# Editing a nanobody against SAT2

The target is SAT2 from Flustrina, and the sequence here may be just one domain of the protein. The site draws on helices, a strand and loops, and mixes hydrophobic side chains with charged ones.

Target sequence: MEGFKIRKATKDDCSEILLMIKELAAFEEMPSDVVKISEETLIEDGFNSNPPFFHAAMADLDGVSVGYVVYYYCYSAFQGGQLLYLEDLYVKESYRGKGYGKKLLKYLMEEAMRQECVCMQWCVLNWNIKAIDFYKSLGAYDLTLKDNIHMYRLYQDTMKKLVA

Starting nanobody (VHH): QVQLQESGGGLVQAGGSLRLSCAASGRTDSIYGMAWFRQTPGKEREFVAAIDSEDDTTLYADSVKGRLTISRGNAKNTVSLQMNVLKPDDTAVYYCAANSNLFTPGKVYWGQGTQVTVSS

Modelled complex:
């Protein structure tokens, strides 16, 4: 490997993680009154909180960050234990097609096994052809197709109305 | 920021054809794939077809296989939807979408939509 490595993030990585989150979500174009992610929020939520709200790892090539993952642990009563939930997996555009995303996913599988997780879970756009083909090739179980479940979200404004 | 602009909608008789087009502008080097969706009033937005940004691999909803064809357009970051043997049930607003991340969901960009109306 040409100096490629994956490592746990530290609070010193939060500025770079923020830049990559902005690339992934285009936050830099948003008006000032939208809920904002900031370096300070990442530090507080991922590194100063106990327990942390999220965990992160960095992919580095020759000392330069080329990608990241954000993940967290949650509980599955049906599976009878802790699972690792993959929130973000991103590789910088100029480093596409080099297998770095697959290596980040393998790193998370190893971390899940080390933490004795019963499974690893994530989402993908149902029209993301290449990602779905890859996940099928790993033997991943498609919860949406096979179990007919929907994922729901209540946004903050809606929750405020309901509890007022 | 990516902007998507659809064109080519209109009124057509059953059995007829239309060709929709979508052009992406702005930060288009971040796009991994583009897609068409459609929506009728009172229903959820429905997937129609998708195409990969690099190698023209395609995916179709079962309801449109053999009649609708997604393809890469002549201009960079343009996709087309060729719609043949149109049925009244194909009447909908058609939306272009673009995906900005490969492995996990990222930002999905949406166009404003173009109306397709199929008369019986």
């Amino acid at each position: 490997m040409e100096g490629f490595k994956i490592r746990k993030a530290t609070k010193d990585d939060c500025s770079e993680i923020l830049l990559m989150i902005k690339e992934l979500a285009a936050f830099e174009e948003m008006p000032s009154d939208v809920v904002k992610i900031s370096e300070e929020t990442l530090i507080e939520d991922g590194f100063n909180s106990n327990p942390p709200f999220f965990h992160a790892a960095m992919a580095d090539l020759d000392g330069v960050s080329v990608g990241y993952v954000v993940y967290y642990y949650c509980y599955s009563a049906f599976q009878g234990g802790q699972l690792l939930y993959l929130e973000d997996l991103y590789v910088k555009e100029s480093y596409r097609g080099k297998g770095y995303g697959k290596k980040l996913l393998k790193y998370l599988m190893e971390e899940a096994m080390r933490q004795e997780c019963v499974c690893m879970q994530w989402c993908v756009l149902n029209w993301n052809i290449k990602a779905i083909d890859f996940y099928k090739s790993l033997g991943a179980y498609d919860l949406t197709l096979k179990d007919n479940i929907h994922m729901y979200r209540l946004y903050q404004d809606t929750m405020k109305k309901l509890v007022a | 920021q990516v902007q998507l602009q659809e064109s080519g909608g209109g009124l057509v008789q059953a059995g007829g054809s239309l060709r929709l087009s979508c052009a992406a502008s702005g930060r288009t080097d971040s796009i991994y794939g583009m897609a068409w969706f459609r929506q009728t009033p009172g229903k959820e937005r429905e997937f129609v077809a998708a195409i990969d940004s690099e190698d023209d691999t395609t995916l179709y909803a079962d309801s449109v296989k053999g009649r609708l064809t997604i393809s890469r357009g002549n201009a960079k970051n343009t996709v087309s939807l060729q719609m043949n043997v149109l049925k009244p049930d194909d009447t909908a607003v058609y939306y272009c979408a673009a995906n900005s991340n490969l492995f996990t969901p990222g930002k999905v960009y949406w166009g404003q939509g173009t109306q397709v109306t199929v008369s019986s």

Residues are numbered sequentially along each chain, with no antibody scheme. Every structure and every change in binding below is a prediction, not a measurement.

At the start, the nanobody's CDR3 lies along the target's Leu86 to Leu89 and Cys123 to Asn128, with several binder residues gathered around target Trp127. Each design edits the running best and is compared with it.

1. The predicted effect of p.Leu59Arg is weaker binding. In the binder's CDR2, Leu59 rests against target Ile129. With arginine, the complex cannot be modelled reliably, so the new contacts are unknown. A long, charged side chain may be a poor partner for isoleucine.

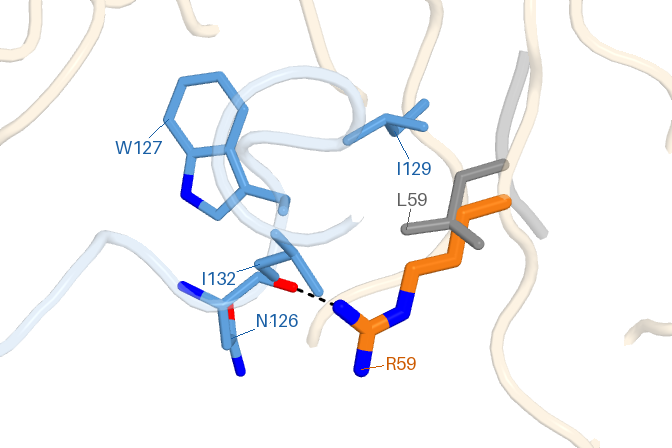
The p.Leu59Arg edit near target Trp127 and Ile129, with the old side chain gray, the new one orange and target residues blue. Throughout, dashed lines are the polar contacts of just the one model drawn; only those that persist from model to model count as bonds in the text.

2. The p.Ser30Tyr + p.Ile31Ala variant is expected to bind about as well as the running best. In CDR1, Ser30 only grazes target Glu93, and Ile31 only grazes Arg96. The tyrosine reaches target Glu23, while the alanine makes no lasting contact. The exchange brings no evident gain, so the starting design stays.

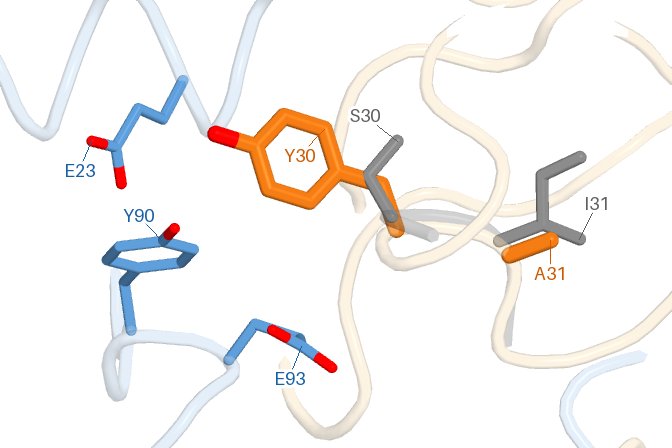
The p.Ser30Tyr + p.Ile31Ala edits, with target Glu23, Tyr90 and Glu93.

3. The predicted bottom line on p.Thr57Tyr is poorer binding. Thr57, in CDR2, also leans on target Ile129. The tyrosine variant yields no dependable model of the complex, perhaps because a large ring does not fit where the compact threonine sits.

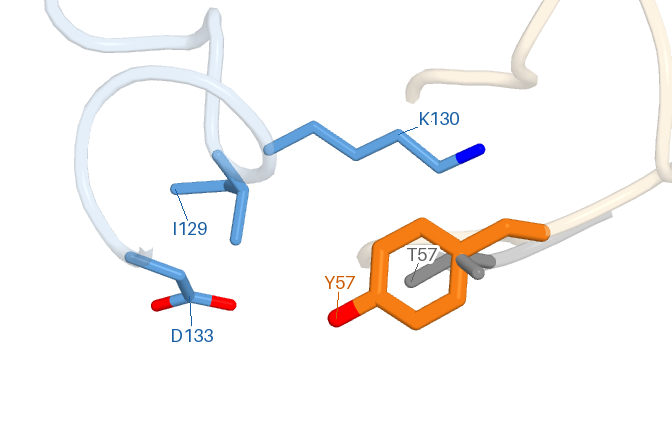
The p.Thr57Tyr edit, with target Ile129, Lys130 and Asp133.

4. The p.Thr58Asn variant's affinity is estimated to be close to that of the running best. Old and new side chains both just skim target Ile129, suggesting that this CDR2 position contributes little. The edit is not kept.

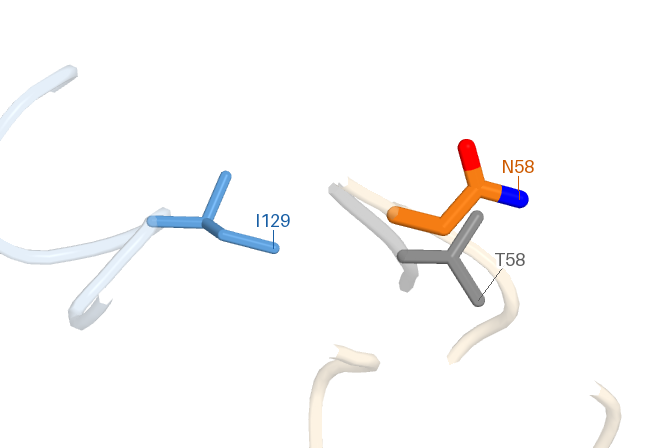
The p.Thr58Asn edit, with target Ile129.

5. With p.Phe103Trp + p.Thr104Ile, binding is predicted to get weaker. In CDR3, Phe103 sits against target Leu89 and Gly101 and has a backbone hydrogen bond to Tyr135. Thr104 contacts target Leu86 and Asp88 and hydrogen-bonds to the Leu89 backbone. The variant's placement is too uncertain to read. Tryptophan adds bulk and isoleucine removes a hydroxyl, and either could be responsible.

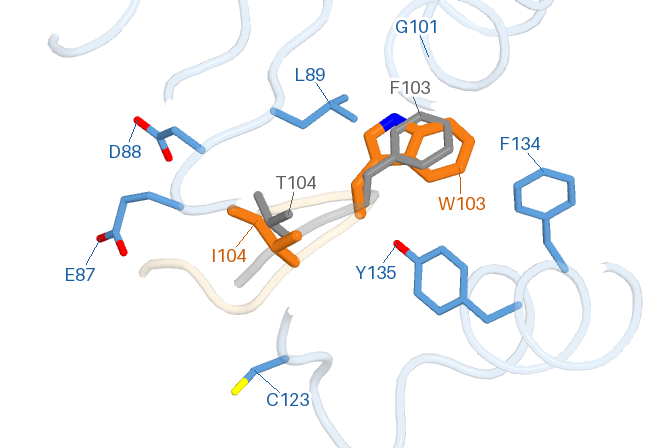
The p.Phe103Trp + p.Thr104Ile edits, with target Asp88, Leu89, Gly101 and Tyr135.

6. The p.Asp29Ser variant is expected to bind the target better. Asp29, in CDR1, holds a negative charge close to that of target Glu93. Serine hydrogen-bonds to that glutamate instead, and both it and binder Ser30 gain backbone hydrogen bonds to target Arg96. Turning a repulsion into a hydrogen bond plausibly explains the gain. This becomes the running best.

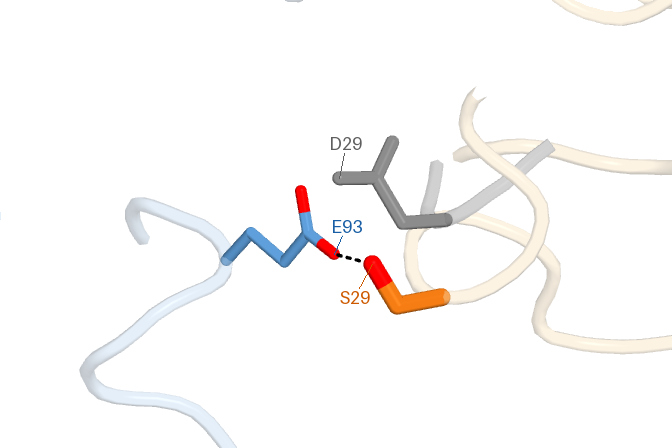
The p.Asp29Ser edit, with target Glu93.

7. For p.Leu102Phe, the predicted bottom line is improved binding. Leu102, in CDR3, offers only a backbone hydrogen bond to target Asn128. Phenylalanine keeps it and settles against target Lys130 and Ala131, apparently covering surface that leucine leaves unused. Binder Asn101 also gains a backbone bond to Asn128, while Ser29 loses its bond to Arg96. The edit is carried forward.

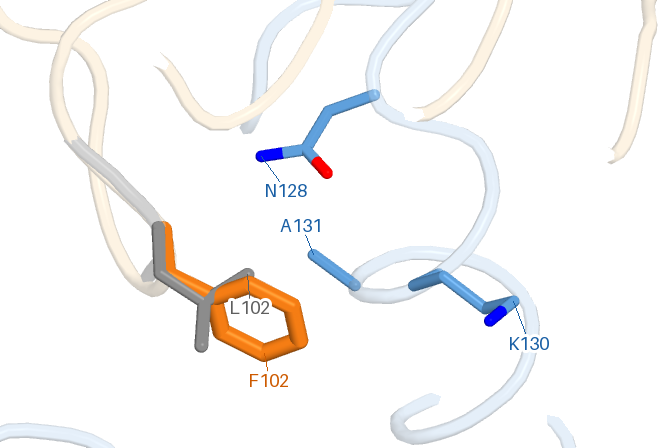
The p.Leu102Phe edit, with target Asn128, Lys130 and Ala131.

8. The p.Thr104Asp variant's affinity is estimated to be far lower than that of the running best. Aspartate gives up threonine's hydrogen bond to the target Leu89 backbone and puts a negative charge beside Asp88, where repulsion is likely. Further along CDR3, Lys107 loses its backbone bond with target Leu24, and Tyr109 loses contact with Ala26.

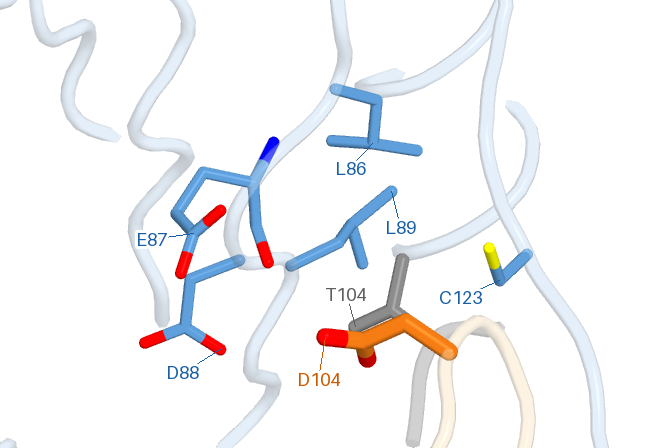
The p.Thr104Asp edit, with target Leu86, Asp88 and Leu89.

9. The predicted effect of p.Thr104Gln is much weaker binding. Glutamine still contacts target Leu86 and Asp88, but hydrogen-bonds to the backbone of Leu86 instead of Leu89. Binder Ser100 also loses a backbone bond to target Arg96. Since glutamine is neutral, charge cannot be the whole story here: the position seems to need threonine's short reach and its bond to Leu89.

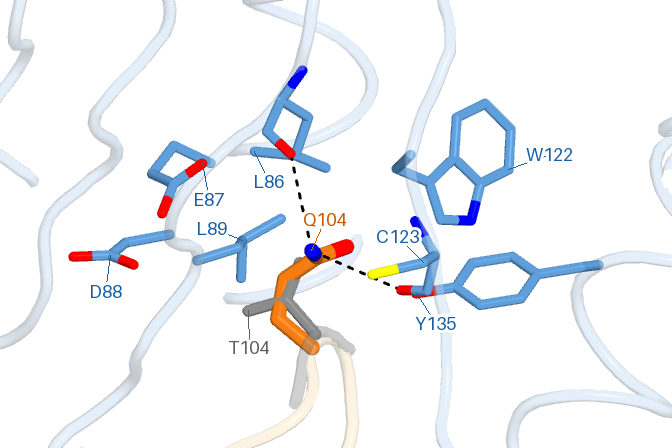
The p.Thr104Gln edit, with target Leu86, Asp88 and Leu89.

10. The p.Thr57Ser + p.Pro105Ala variant is predicted to bind worse. Serine keeps threonine's contact with target Ile129. In CDR3, Pro105 lies across target Cys123, Val124 and Leu125; alanine lets go of Leu125 but adds a backbone hydrogen bond with Cys123. Binder Ser100, Asn101 and Phe103 lose links to target Arg96, Leu89 and Phe134, respectively. This design alone cannot say which edit is at fault.

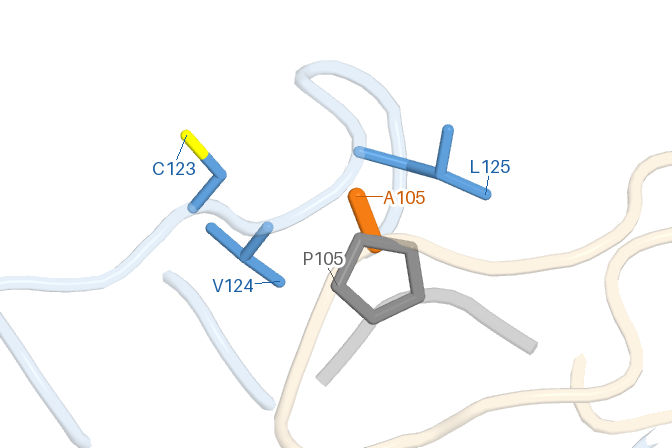
The p.Pro105Ala edit, with target Cys123, Val124 and Leu125.

11. The bottom line on p.Pro105Ala alone is poorer predicted binding. Alanine again trades the target's Leu125 for a bond with Cys123. Binder Asn101 loses its bond to Leu89, Phe103 leaves Lys102, and Ser100 switches from Arg96 to Leu24. This edit is enough to account for the previous result, perhaps because proline's rigid ring helps hold the loop's shape.

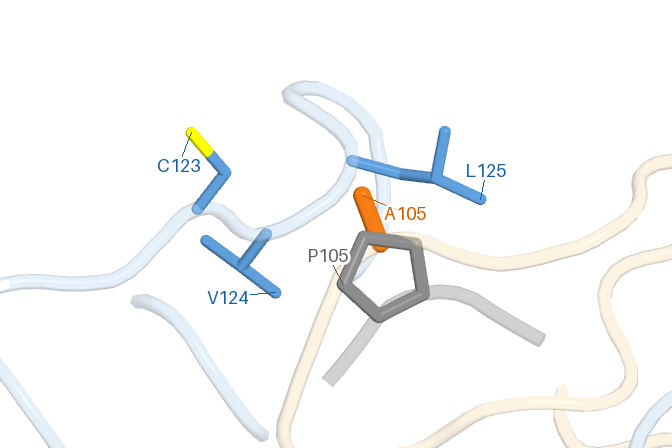
The p.Pro105Ala edit, with target Cys123, Val124 and Leu125.

12. The affinity of p.Ser100Val + p.Lys107Gly is estimated to be higher than that of the running best. In CDR3, valine keeps serine's backbone bond to target Arg96. Glycine gives up lysine's backbone bond with target Leu24 and its contacts with Ala25 and Ala26, and merely brushes Leu24. Binder Asn101 and Phe103 also lose links to Asn128 and Lys102. These contacts do not explain the gain, and neither edit can be credited alone. Both are carried forward.

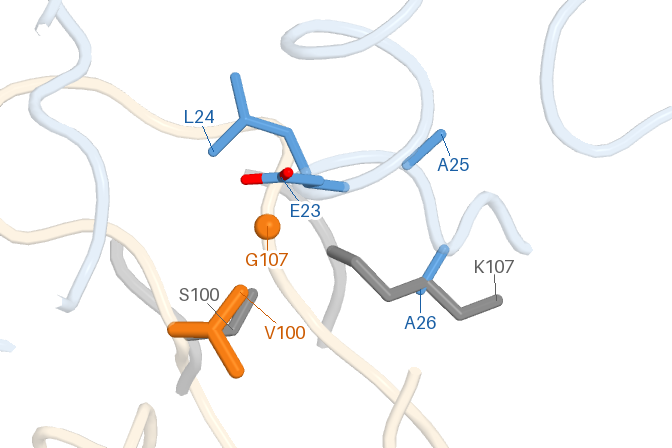
The p.Ser100Val + p.Lys107Gly edits, with target Leu24, Ala25 and Ala26.

13. With p.Tyr32Gly, binding is expected to weaken. Tyr32, in CDR1, both lies against target Arg96 and hydrogen-bonds to it, a natural pairing of an aromatic ring and arginine. Glycine holds no contact. Binder Phe103 and Gly107 pick up links to target Lys102 and Leu24, apparently too little to compensate.

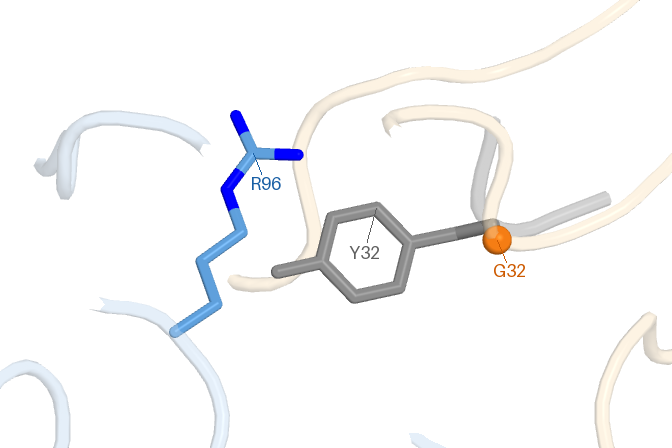
The p.Tyr32Gly edit, with target Arg96.

14. On the current running best, p.Thr57Ser + p.Pro105Ala is predicted to bind about equally well. Serine still meets target Ile129, and alanine again swaps Leu125 for the Cys123 bond. The neighbouring links to target Arg96, Leu89 and Phe134 go as before, though binder Asn101 regains its bond to Asn128. The cost of this pair seems to depend on the rest of CDR3. It is not kept.

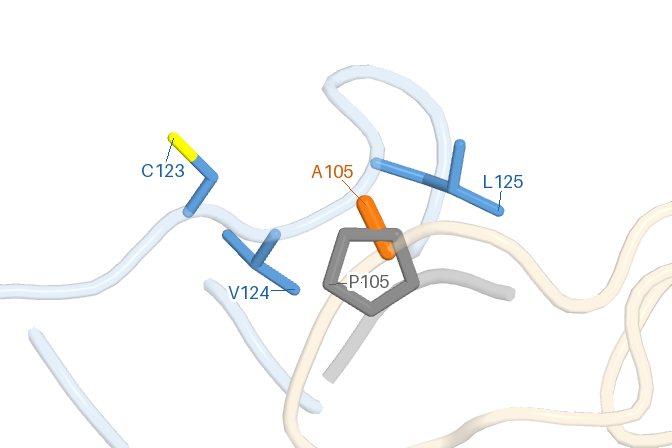
The p.Pro105Ala edit, with target Cys123, Val124 and Leu125.

15. The predicted bottom line on p.Tyr32His + p.Gly107Asp is poorer binding. Histidine keeps tyrosine's hydrogen bond and contact with target Arg96. Aspartate restores position 107's backbone bond with target Leu24 and its contact with Ala25, and binder Phe103 regains Lys102. The contacts do not account for the decline, and the two edits cannot be separated.

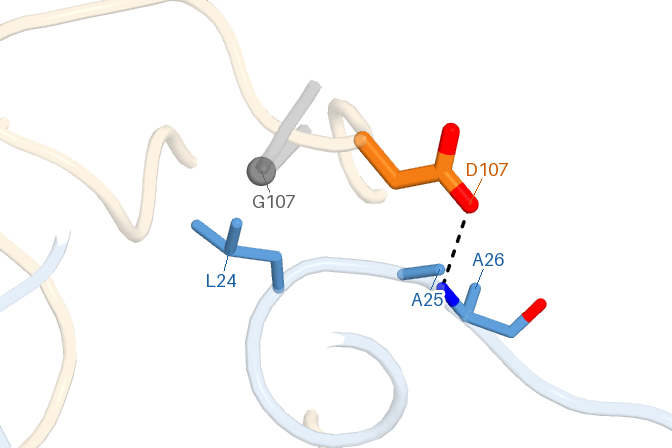
The p.Gly107Asp edit, with target Leu24, Ala25 and Ala26.

16. The p.Ala50Val + p.Phe102Leu variant's affinity is estimated to be far below that of the running best. In CDR2, valine keeps alanine's contact with target Trp127 and adds Ile129. Leucine keeps the Asn128 bond but loses the ring's contacts with target Lys130, Ala131 and Phe134. Binder Leu59 and Pro105 also come away from Trp127 and Leu125. Design 7 suggests that losing phenylalanine explains some of this, and crowding by valine may add to it.

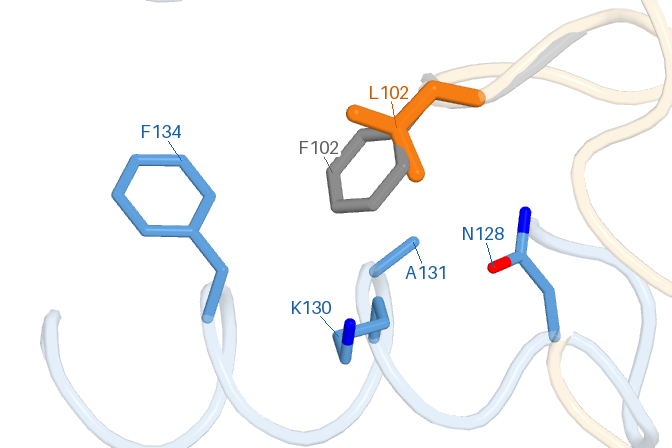
The p.Phe102Leu edit, with target Asn128, Lys130, Ala131 and Phe134.

17. The predicted effect of p.Met34Glu is neither stronger nor weaker binding. Either residue at this CDR1 position has only marginal contact with target Trp127. Binder Arg27 loses a salt bridge to target Glu93, with no evident cost. The running best stays.

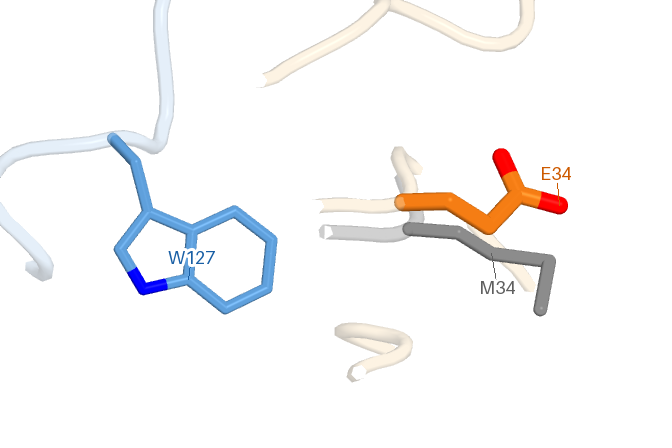
The p.Met34Glu edit, with target Trp127.

18. The p.Glu54Ser + p.Pro105Ala variant is expected to bind about equally well. Glu54, in CDR2, has no lasting target contact in the running best, and serine only grazes target Lys130. Alanine repeats its trade of Leu125 for the Cys123 bond, with the same neighbouring changes as in design 14. Neither edit is kept.

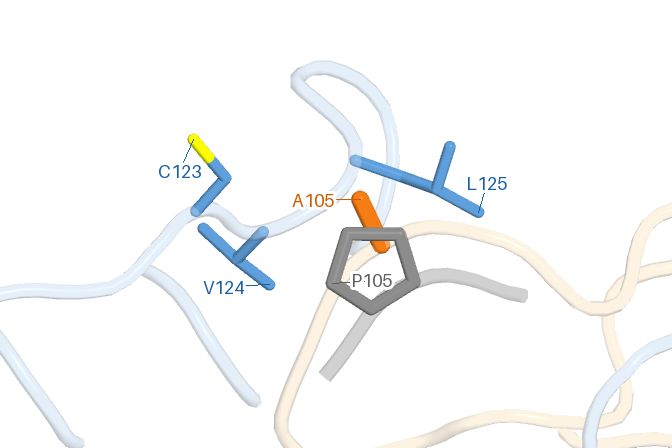
The p.Pro105Ala edit, with target Cys123, Val124 and Leu125.

The best overall is design 12, which carries p.Asp29Ser + p.Ser100Val + p.Leu102Phe + p.Lys107Gly. It is predicted to bind far better than the starting nanobody, and its interface is modelled with confidence.

Final sequence: QVQLQESGGGLVQAGGSLRLSCAASGRTSSIYGMAWFRQTPGKEREFVAAIDSEDDTTLYADSVKGRLTISRGNAKNTVSLQMNVLKPDDTAVYYCAANVNFFTPGGVYWGQGTQVTVSS

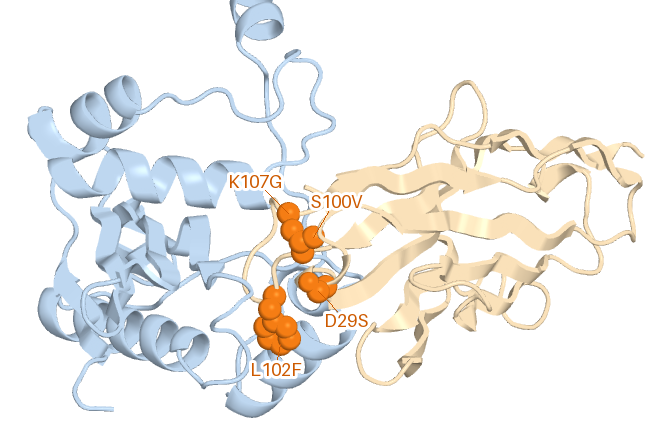
The whole final complex, with the target pale blue, the binder pale orange and the side chains that differ from the start as orange spheres.

So what does SAT2 want from a binder? The predictions favor a CDR3 with an aromatic ring at 102, against target Lys130, Ala131 and Phe134, and a small hydroxyl-bearing threonine at 104, bonded to the Leu89 backbone. Between them, Phe103 contacts target Leu89, Gly101, Phe134 and Tyr135. Proline is the safer choice at 105, although alanine appears tolerable alongside Val100 and Gly107, which are favored as a pair.

Target Trp127 sits among mostly hydrophobic binder residues, including Ala35, Phe37, Phe47, Ala50, Ala97 and Val108, a cluster these designs leave largely untested. Beside it, the predictions favor leucine at 59 and a small residue at 57 against target Ile129. In CDR1, they favor a neutral hydrogen-bond donor at 29, facing target Glu93, and tyrosine at 32, against Arg96.

They argue against acidic side chains next to target Glu93 or Asp88, a longer side chain at 104, arginine at 59, tyrosine at 57 and glycine at 32.